# Reshaping a nanobody against the ribonuclease P protein

The target is the protein component of ribonuclease P from Alphaproteobacteria.

Target sequence: MKASMKTRKDFLAAARAEKWVGPVMLVQQRDREDANPKVRVGFTASKKVGNAVARNRAKRRLRALSAELLEGSAQPGCDYVWIAKRGTVKAPYWKLRRDGTRALQHLTKACRADKLPAGSTA

Starting nanobody: EVQLQASGGGLVQAGGSLRLSCAASRSISSPRIMGWYRQAPGKQRELVASISRKGTGYYPDSVKGRFAISRDNAENTVYLQMNSLKPEDTAVYYCNTGGFRNRDFWGQGTQVTVSS

Structure prediction before any mutation:
Amino acid sequence: MKASMKTRKDFLAAARAEKWVGPVMLVQQRDREDANPKVRVGFTASKKVGNAVARNRAKRRLRALSAELLEGSAQPGCDYVWIAKRGTVKAPYWKLRRDGTRALQHLTKACRADKLPAGSTA
Amino acid sequence: EVQLQASGGGLVQAGGSLRLSCAASRSISSPRIMGWYRQAPGKQRELVASISRKGTGYYPDSVKGRFAISRDNAENTVYLQMNSLKPEDTAVYYCNTGGFRNRDFWGQGTQVTVSS
């Protein structure tokens, strides 16, 4: 179901899409509007997160979290970018899970709220 | 909570056509993506066609040009027109509402059998 995002163009498009910002991560969700139900994921960690070891650790933790949470929460046809913050490296995993869960709840609600008013069938 | 009713399957000769339909429960908003999948014995379920709320269709190469998906948002119904059918199209066809609940509910399938 999930595939990796590969191109800079796709990451740039996700950066302009819906996002949720929390204490230890940022998550972007882009509806590709291409009718393809595939879910794609990407992971980023800038130099603000730390050195290469810290950035790799942060991405590894976010990959594990994404695999856990998107199985039940992913919206078809969307790209998800998980963006590390400095706290991503060291925070206890339950805090990552709490932030990730909140992010996906928000992004799912925002997706539905932006599409149709109540009672619409179109 | 959501009921999916797939219909229109049957036995046809190679080169023939069938039109499948699938209605979703009236209790849901118009799904962002609706789609058809198929599964032949011993094979994994595969996407056949999907369609966005705005009517954009997506097709894998195996059916592109032969199948056409459409939807009626007022009736929460999705259709699959299958033309130029081949024996390899033989499968149980399922409809699904992508994005509805994070674990998609699969409706009952409809058998399509294409004879030589």

Residues are numbered sequentially along each chain, not by an antibody scheme. All structures and binding outcomes here are computed, not measured in a laboratory.

The nanobody starts against two target loops. Its CDR2 residues Ser50, Ser52, Thr56 and Tyr58 gather around target Ala35, and framework Leu47 meets target Pro37. In CDR1, Ile33 spans target Ala35 and Pro76, while Arg32 forms a salt bridge with target Asp31. Each trial makes replacements in the incumbent, the best design so far.

## I33L/R53W/Y58N

Binder Ile33 rests on target Ala35 and Pro76, Arg53 on Leu116, and Tyr58 on Ala35 and Asn36. How would the binder fare with these replacements?

Likely far worse. Leu33 adds target Pro37 and Asn58 keeps the same partners, but Trp53 finds none. Losing arginine's reach or tyrosine's broad ring may be responsible.

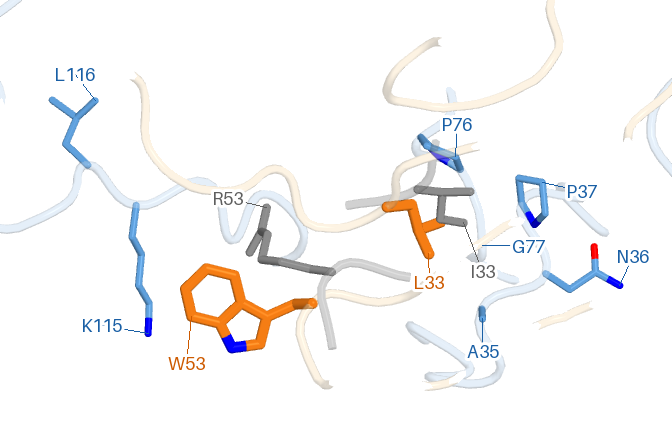
I33L and R53W near target Ala35, Pro76 and Leu116, with old side chains gray, new ones orange and target residues blue. In every panel, a dashed line is a polar contact in that particular model; a bond that most other predictions lack is treated as absent in the text.

## S52R/N102S

Binder Ser52 lies against target Ala35, and Asn102 in CDR3 grazes Glu71. Does this variant hold on as well?

No, it is predicted to hold less well. Arg52 gains a salt bridge to target Asp31 and contact with Glu33, and Ser102 hydrogen-bonds to Glu71. These bonds may not repay the cost of stripping water from polar groups.

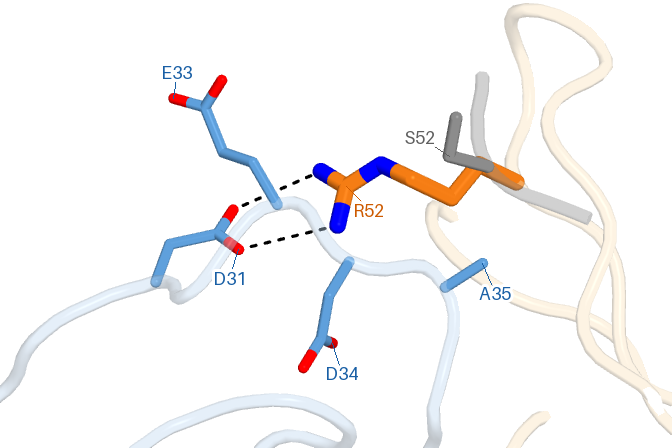
S52R near target Asp31, Glu33 and Ala35.

## S52N/G99D/F100Y

Binder Ser52 meets target Ala35, Gly99 brushes Pro76, and Phe100 has no lasting partner. Could these replacements cost some grip?

No, the predicted grip tightens, and this becomes the incumbent. The binder repositions, with Tyr100 against target Lys2 and Glu71 and the other two keeping their partners. Engaging CDR3 plausibly helps, though no replacement is tested alone.

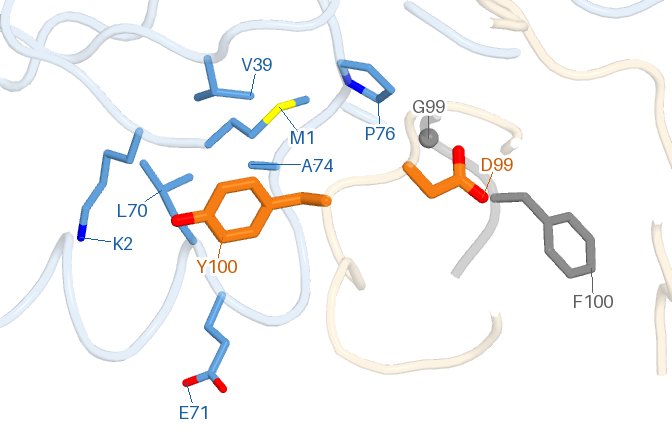
F100Y and G99D near target Lys2, Glu71 and Pro76, with the old binder overlaid on the new pose.

## S29E/R53F/G98L

Binder Ser29 is free, Arg53 skims target Pro117, and Gly98 skims Pro37 and Pro76. How would this variant compare?

Likely worse. Phe53 meets target Leu116, Leu98 meets Pro76, and Glu29 grazes Thr121. However, the binder moves and its Ile33 leaves target Ala35, perhaps trading a central contact for peripheral ones.

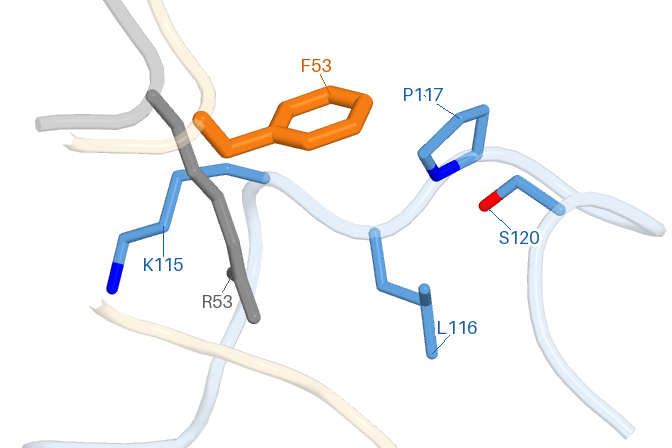
R53F near target Leu116 and Pro117.

## I33L/G57T/D104Q

Binder Ile33 covers target Ala35, Pro37 and Pro76, Gly57 brushes Ala35, and Asp104 is unengaged. Does the hold survive these replacements?

Yes, it is predicted to improve, giving a new incumbent. Leu33 keeps the same partners and Gln104 stays free. As the binder resettles, Thr57 brushes target Asp34 and Ala35, and binder Thr56 gains Asp34, suggesting a closer CDR2 fit.

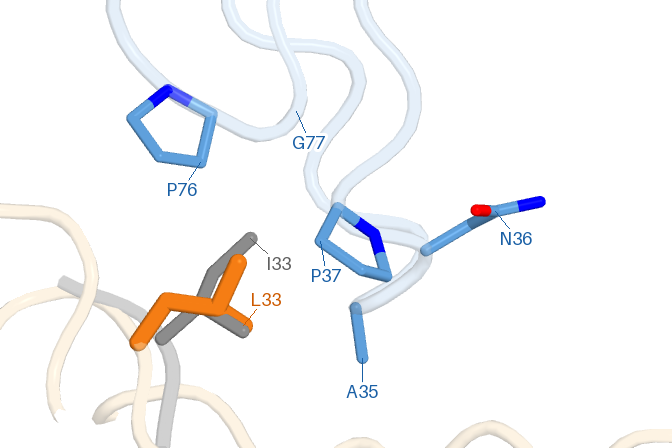
I33L near target Ala35, Pro37 and Pro76.

## R32K/R53L

Binder Arg32 pairs with target Asp31, leans on Cys111 and hydrogen-bonds to the Pro76 backbone. Arg53 grazes target Cys111 and Arg112. Could this pair weaken the grip?

Yes, the modelled grip loosens. Lys32 retains only the salt bridge, and Leu53 makes no lasting contact. Charge alone seems a poor substitute for arginine's flat, hydrogen-bonding tip.

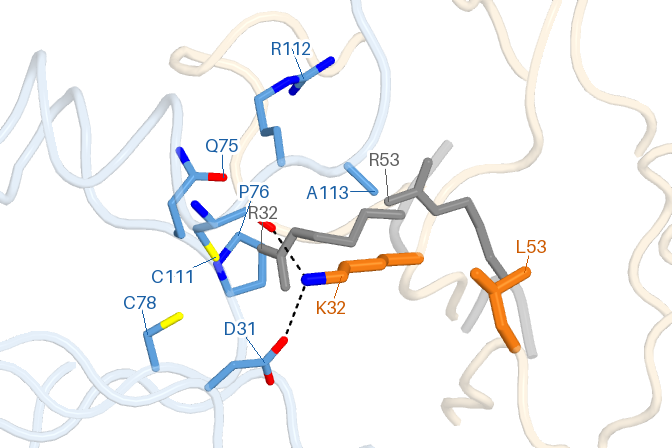
R32K and R53L near target Asp31, Pro76 and Cys111.

## S30W/S50D/R53E

Binder Ser30 brushes target Leu116, Ser50 hydrogen-bonds to the Ala35 backbone, and Arg53 grazes Cys111 and Arg112. How would this variant fare?

Likely far worse, with no reliable placement on the target. Contacts therefore cannot explain it, though two new acids may be unwelcome near target Asp31, Glu33 and Asp34.

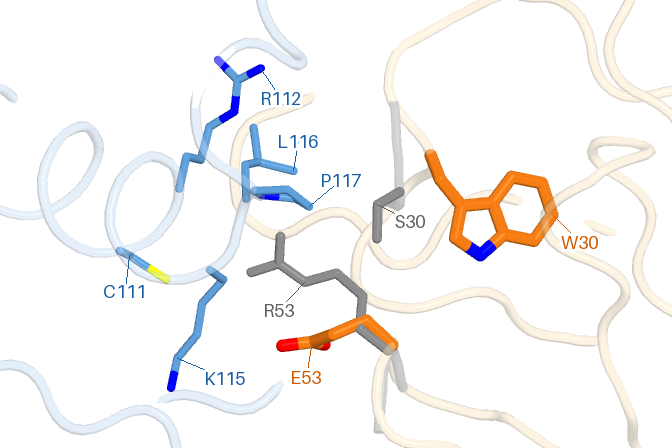
R53E and S30W near target Cys111, Arg112 and Leu116, with the variant overlaid on the earlier pose.

## R53K/T57I/Y58T

Binder Arg53 skims target Cys111 and Arg112, Thr57 skims Asp34 and Ala35, and Tyr58 covers Ala35 and Asn36. Does this variant hold as firmly?

No, its predicted hold is weaker. Thr58 adds a hydrogen bond to the target Asp34 backbone, but Ile57 brushes only Ala35 and Lys53 disengages. The bond may not make up for the lost ring and lost contacts.

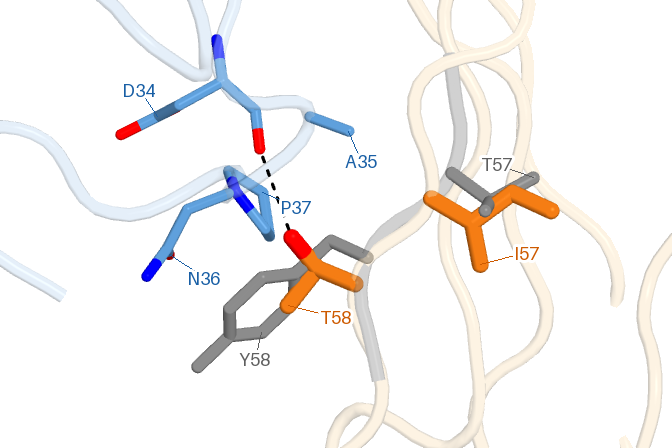
Y58T and T57I near target Asp34, Ala35 and Asn36.

## S50R/R53Y/G98S

Binder Ser50 bonds to the target Ala35 backbone, Arg53 grazes Cys111 and Arg112, and Gly98 is free. Could these replacements cost grip?

Yes, the predicted grip loosens greatly, and no dependable pose emerges. A charged side chain at position 50 may sit badly against target Ala35 and Pro37.

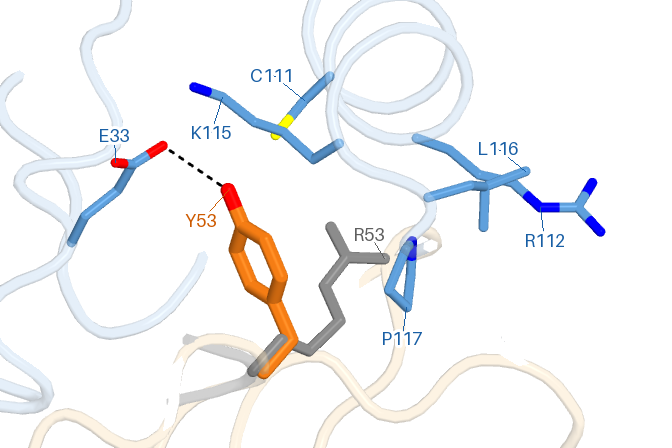
R53Y near target Cys111, Arg112 and Leu116.

## L33F/T57G

Binder Leu33 nestles among target Ala35, Pro37 and Pro76, while Thr57 brushes Asp34 and Ala35. How would this pair fare?

Likely far worse. Phe33 additionally reaches target Asn36 and Gly77, but the binder moves and its Thr56 loses target Asp34. The ring may be too large, or glycine may slacken CDR2.

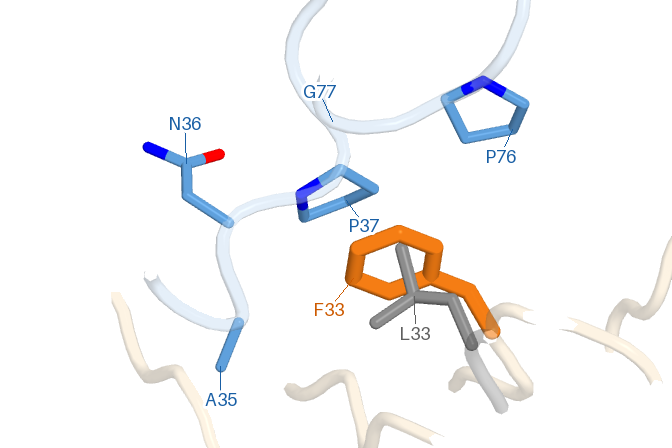
L33F near target Ala35, Pro37, Pro76 and Gly77.

## S30N/L33F/T57A

Binder Ser30 grazes target Leu116, Leu33 sits between the two loops, and Thr57 skims Asp34 and Ala35. Is the hold as good with these replacements?

No, it is predicted to weaken. Asn30 settles on target Leu116 and Phe33 again spreads wider, but binder Thr56 again loses target Asp34. The smaller setback could reflect either Asn30 or Ala57.

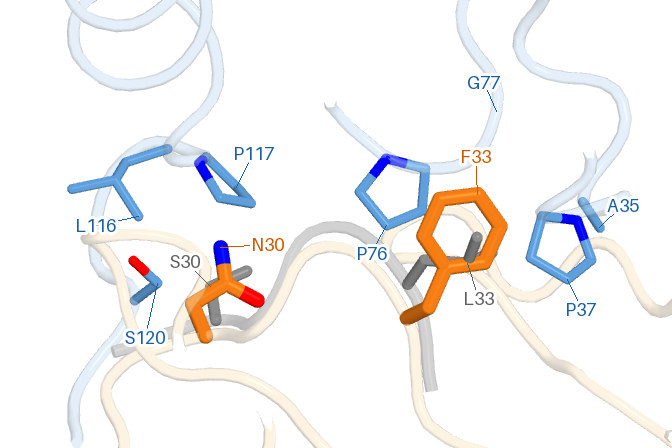
L33F and S30N near target Ala35, Pro76 and Leu116.

## L33A/S50D/G98I

Binder Leu33 and Ser50 both engage target Ala35, and Gly98 has no partner. Could this combination loosen the grip?

Yes, sharply, in the prediction, which yields no trustworthy pose. Alanine may underfill the space between the loops, and Asp50 would bring charge to a largely nonpolar spot.

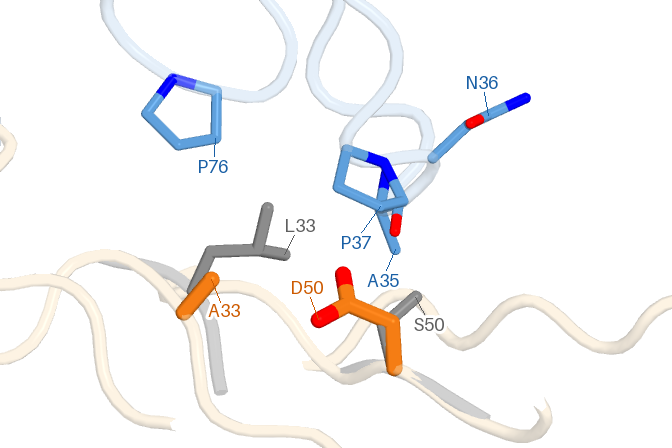
L33A and S50D near target Ala35, Pro37 and Pro76, with the variant overlaid on the earlier pose.

## R32K/R53S/K54R

Binder Arg32 links target Asp31, Pro76 and Cys111, Arg53 brushes Cys111 and Arg112, and Lys54 forms a salt bridge with Glu33. How would this variant compare?

Likely worse. The binder shifts, Lys32 keeps only its salt bridge, Ser53 disengages, and Arg54 merely grazes target Glu33. New CDR3 contacts with target Ala74 and Arg112 apparently fail to compensate.

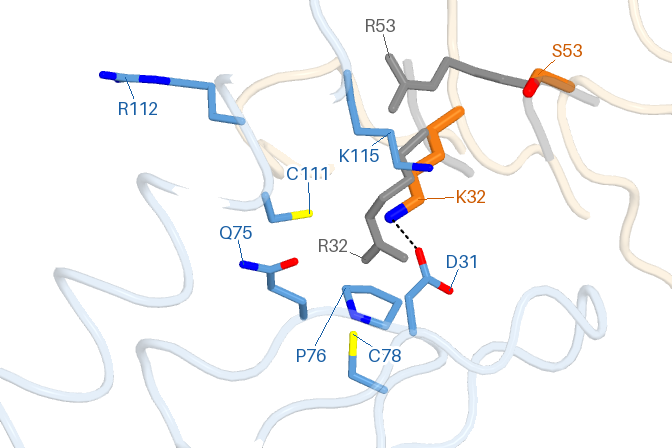
R32K and R53S near target Asp31, Pro76 and Cys111.

## S50R/R53K/G98F

Binder Ser50 bonds to target Ala35, Arg53 skims Cys111 and Arg112, and Gly98 is unengaged. Does this variant hold on equally well?

No, it is expected to hold far less well, and cannot be placed with confidence. Charge at position 50 is again a suspect, as is bulk at 98.

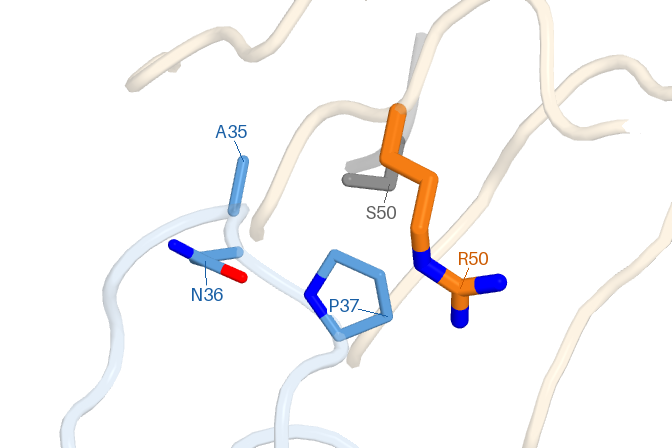
S50R near target Ala35, Asn36 and Pro37.

## S30Y/T57H/Y58E

Binder Ser30 brushes target Leu116, Thr57 brushes Asp34 and Ala35, and Tyr58 lies over Ala35 and Asn36. Could these replacements cost grip?

Yes, the computed grip loosens greatly. The binder moves, Tyr30 is left free, and His57 skims only target Ala35. Glu58 keeps tyrosine's partners, but may suffer beside this acidic loop.

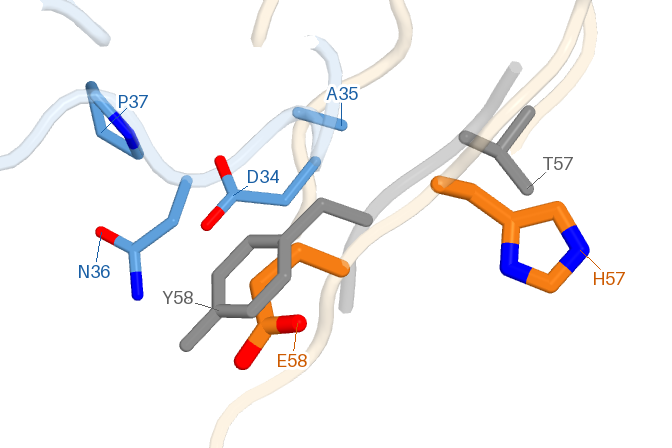
Y58E and T57H near target Asp34, Ala35 and Asn36.

## S50M/Y58F

Binder Ser50 hydrogen-bonds to the target Ala35 backbone, and Tyr58 covers Ala35 and Asn36. How would the binder fare with this pair?

Likely on par, so the incumbent stays. Met50 trades the bond for nonpolar contact with target Ala35 and Pro37, although binder Leu33 loses Pro37. Phe58 keeps both partners, suggesting the ring matters more than the hydroxyl.

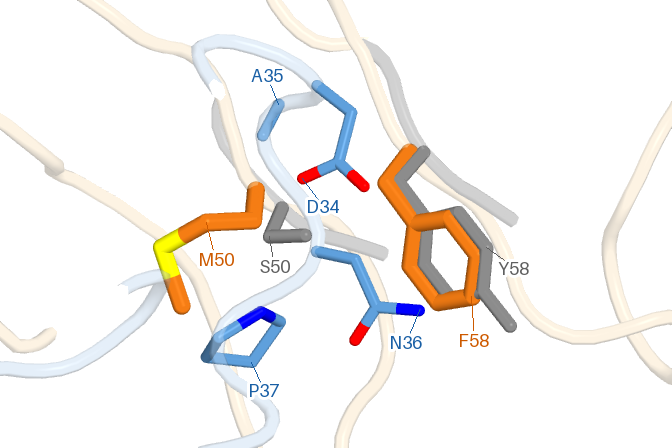
Y58F and S50M near target Ala35, Asn36 and Pro37.

## R32K/K54R/T57L

Binder Arg32 engages target Asp31, Pro76 and Cys111, Lys54 pairs with Glu33, and Thr57 grazes Asp34 and Ala35. Does this variant hold as well?

No, its modelled hold weakens. Arg54 and Leu57 keep the same partners, and Lys32 preserves both polar bonds. It no longer presses against target Asp31 and Cys111, hinting that this snug fit matters.

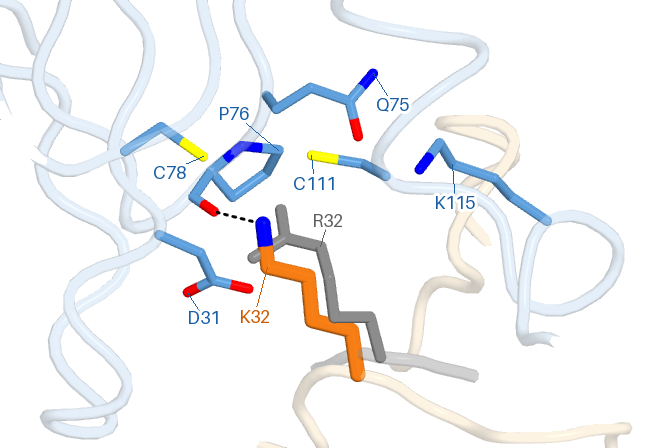
R32K near target Asp31, Pro76 and Cys111.

## R32W/N102A

Binder Arg32 has its salt bridge to target Asp31 and contacts with Pro76 and Cys111, while Asn102 brushes Gln75. Could these replacements cost grip?

No, the predicted grip tightens, making this the incumbent. Trp32 gives up the salt bridge but lies against target Asp31, Gln75 and Cys111, keeping the Pro76 bond. Ala102 settles on target Gln75. Binder Arg53 and Tyr100 gain hydrogen bonds to target Cys111 and Gln75, respectively. A broad ring and a smaller CDR3 residue may together allow closer seating.

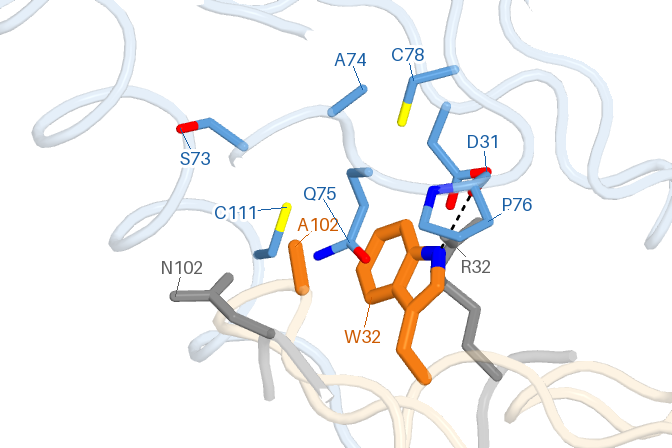
R32W and N102A near target Asp31, Gln75, Pro76 and Cys111.

## W32N/Q104L

Binder Trp32 spans target Asp31, Gln75, Pro76 and Cys111, and Gln104 grazes Pro76. How would this variant fare?

Likely far worse. Asn32 only skims target Asp31, and Leu104 is free. The binder shifts, losing the new Arg53 and Tyr100 bonds and Asn52's contact with target Ala35. Asparagine is probably too small to support that arrangement.

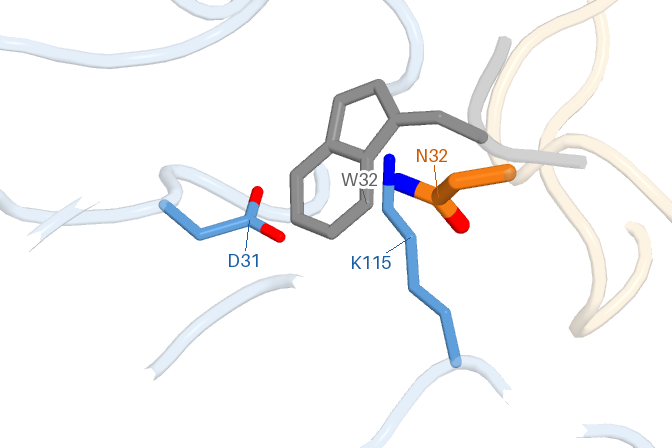
W32N near target Asp31 and Lys115, with the old binder overlaid on the new pose.

## The resulting design

The best design carries R32W/I33L/S52N/G57T/G99D/F100Y/N102A/D104Q. It is predicted to bind far better than the start, with a confidently modelled interface.

Final nanobody: EVQLQASGGGLVQAGGSLRLSCAASRSISSPWLMGWYRQAPGKQRELVASINRKGTTYYPDSVKGRFAISRDNAENTVYLQMNSLKPEDTAVYYCNTGDYRARQFWGQGTQVTVSS

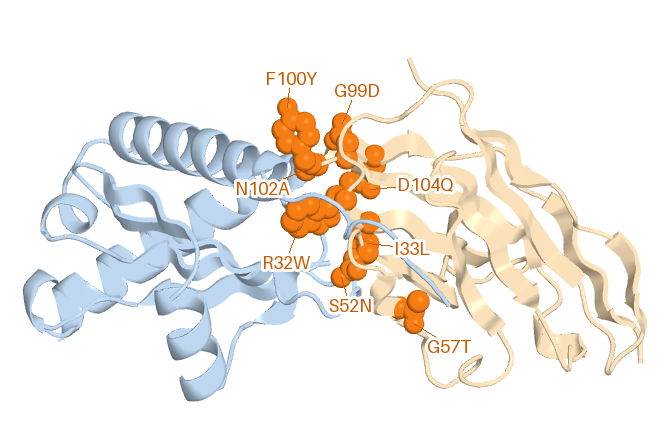
The final complex, target pale blue and binder pale orange, with side chains that differ from the start as orange spheres.

## What this target wants

The predictions favor a broad, flat side chain at binder position 32, against target Asp31, Gln75 and Cys111, and a medium aliphatic one at 33, over Ala35 and Pro37. Around target Ala35, they favor uncharged serine or methionine at 50, compact asparagine at 52, threonines at 56 and 57, and an aromatic ring at 58.

Binder Lys54 supplies a salt bridge to target Glu33, and Arg53 bonds to the Cys111 backbone. In CDR3, Tyr100, Arg101 and small Ala102 cover target Gln75 and the helix bearing Thr108, Cys111 and Arg112.

The predictions disfavor lysine or asparagine at 32, phenylalanine or alanine at 33, charge at 50, and replacing Arg53, Tyr58's ring or Gly98. Since replacements always came in groups, these preferences remain inferences.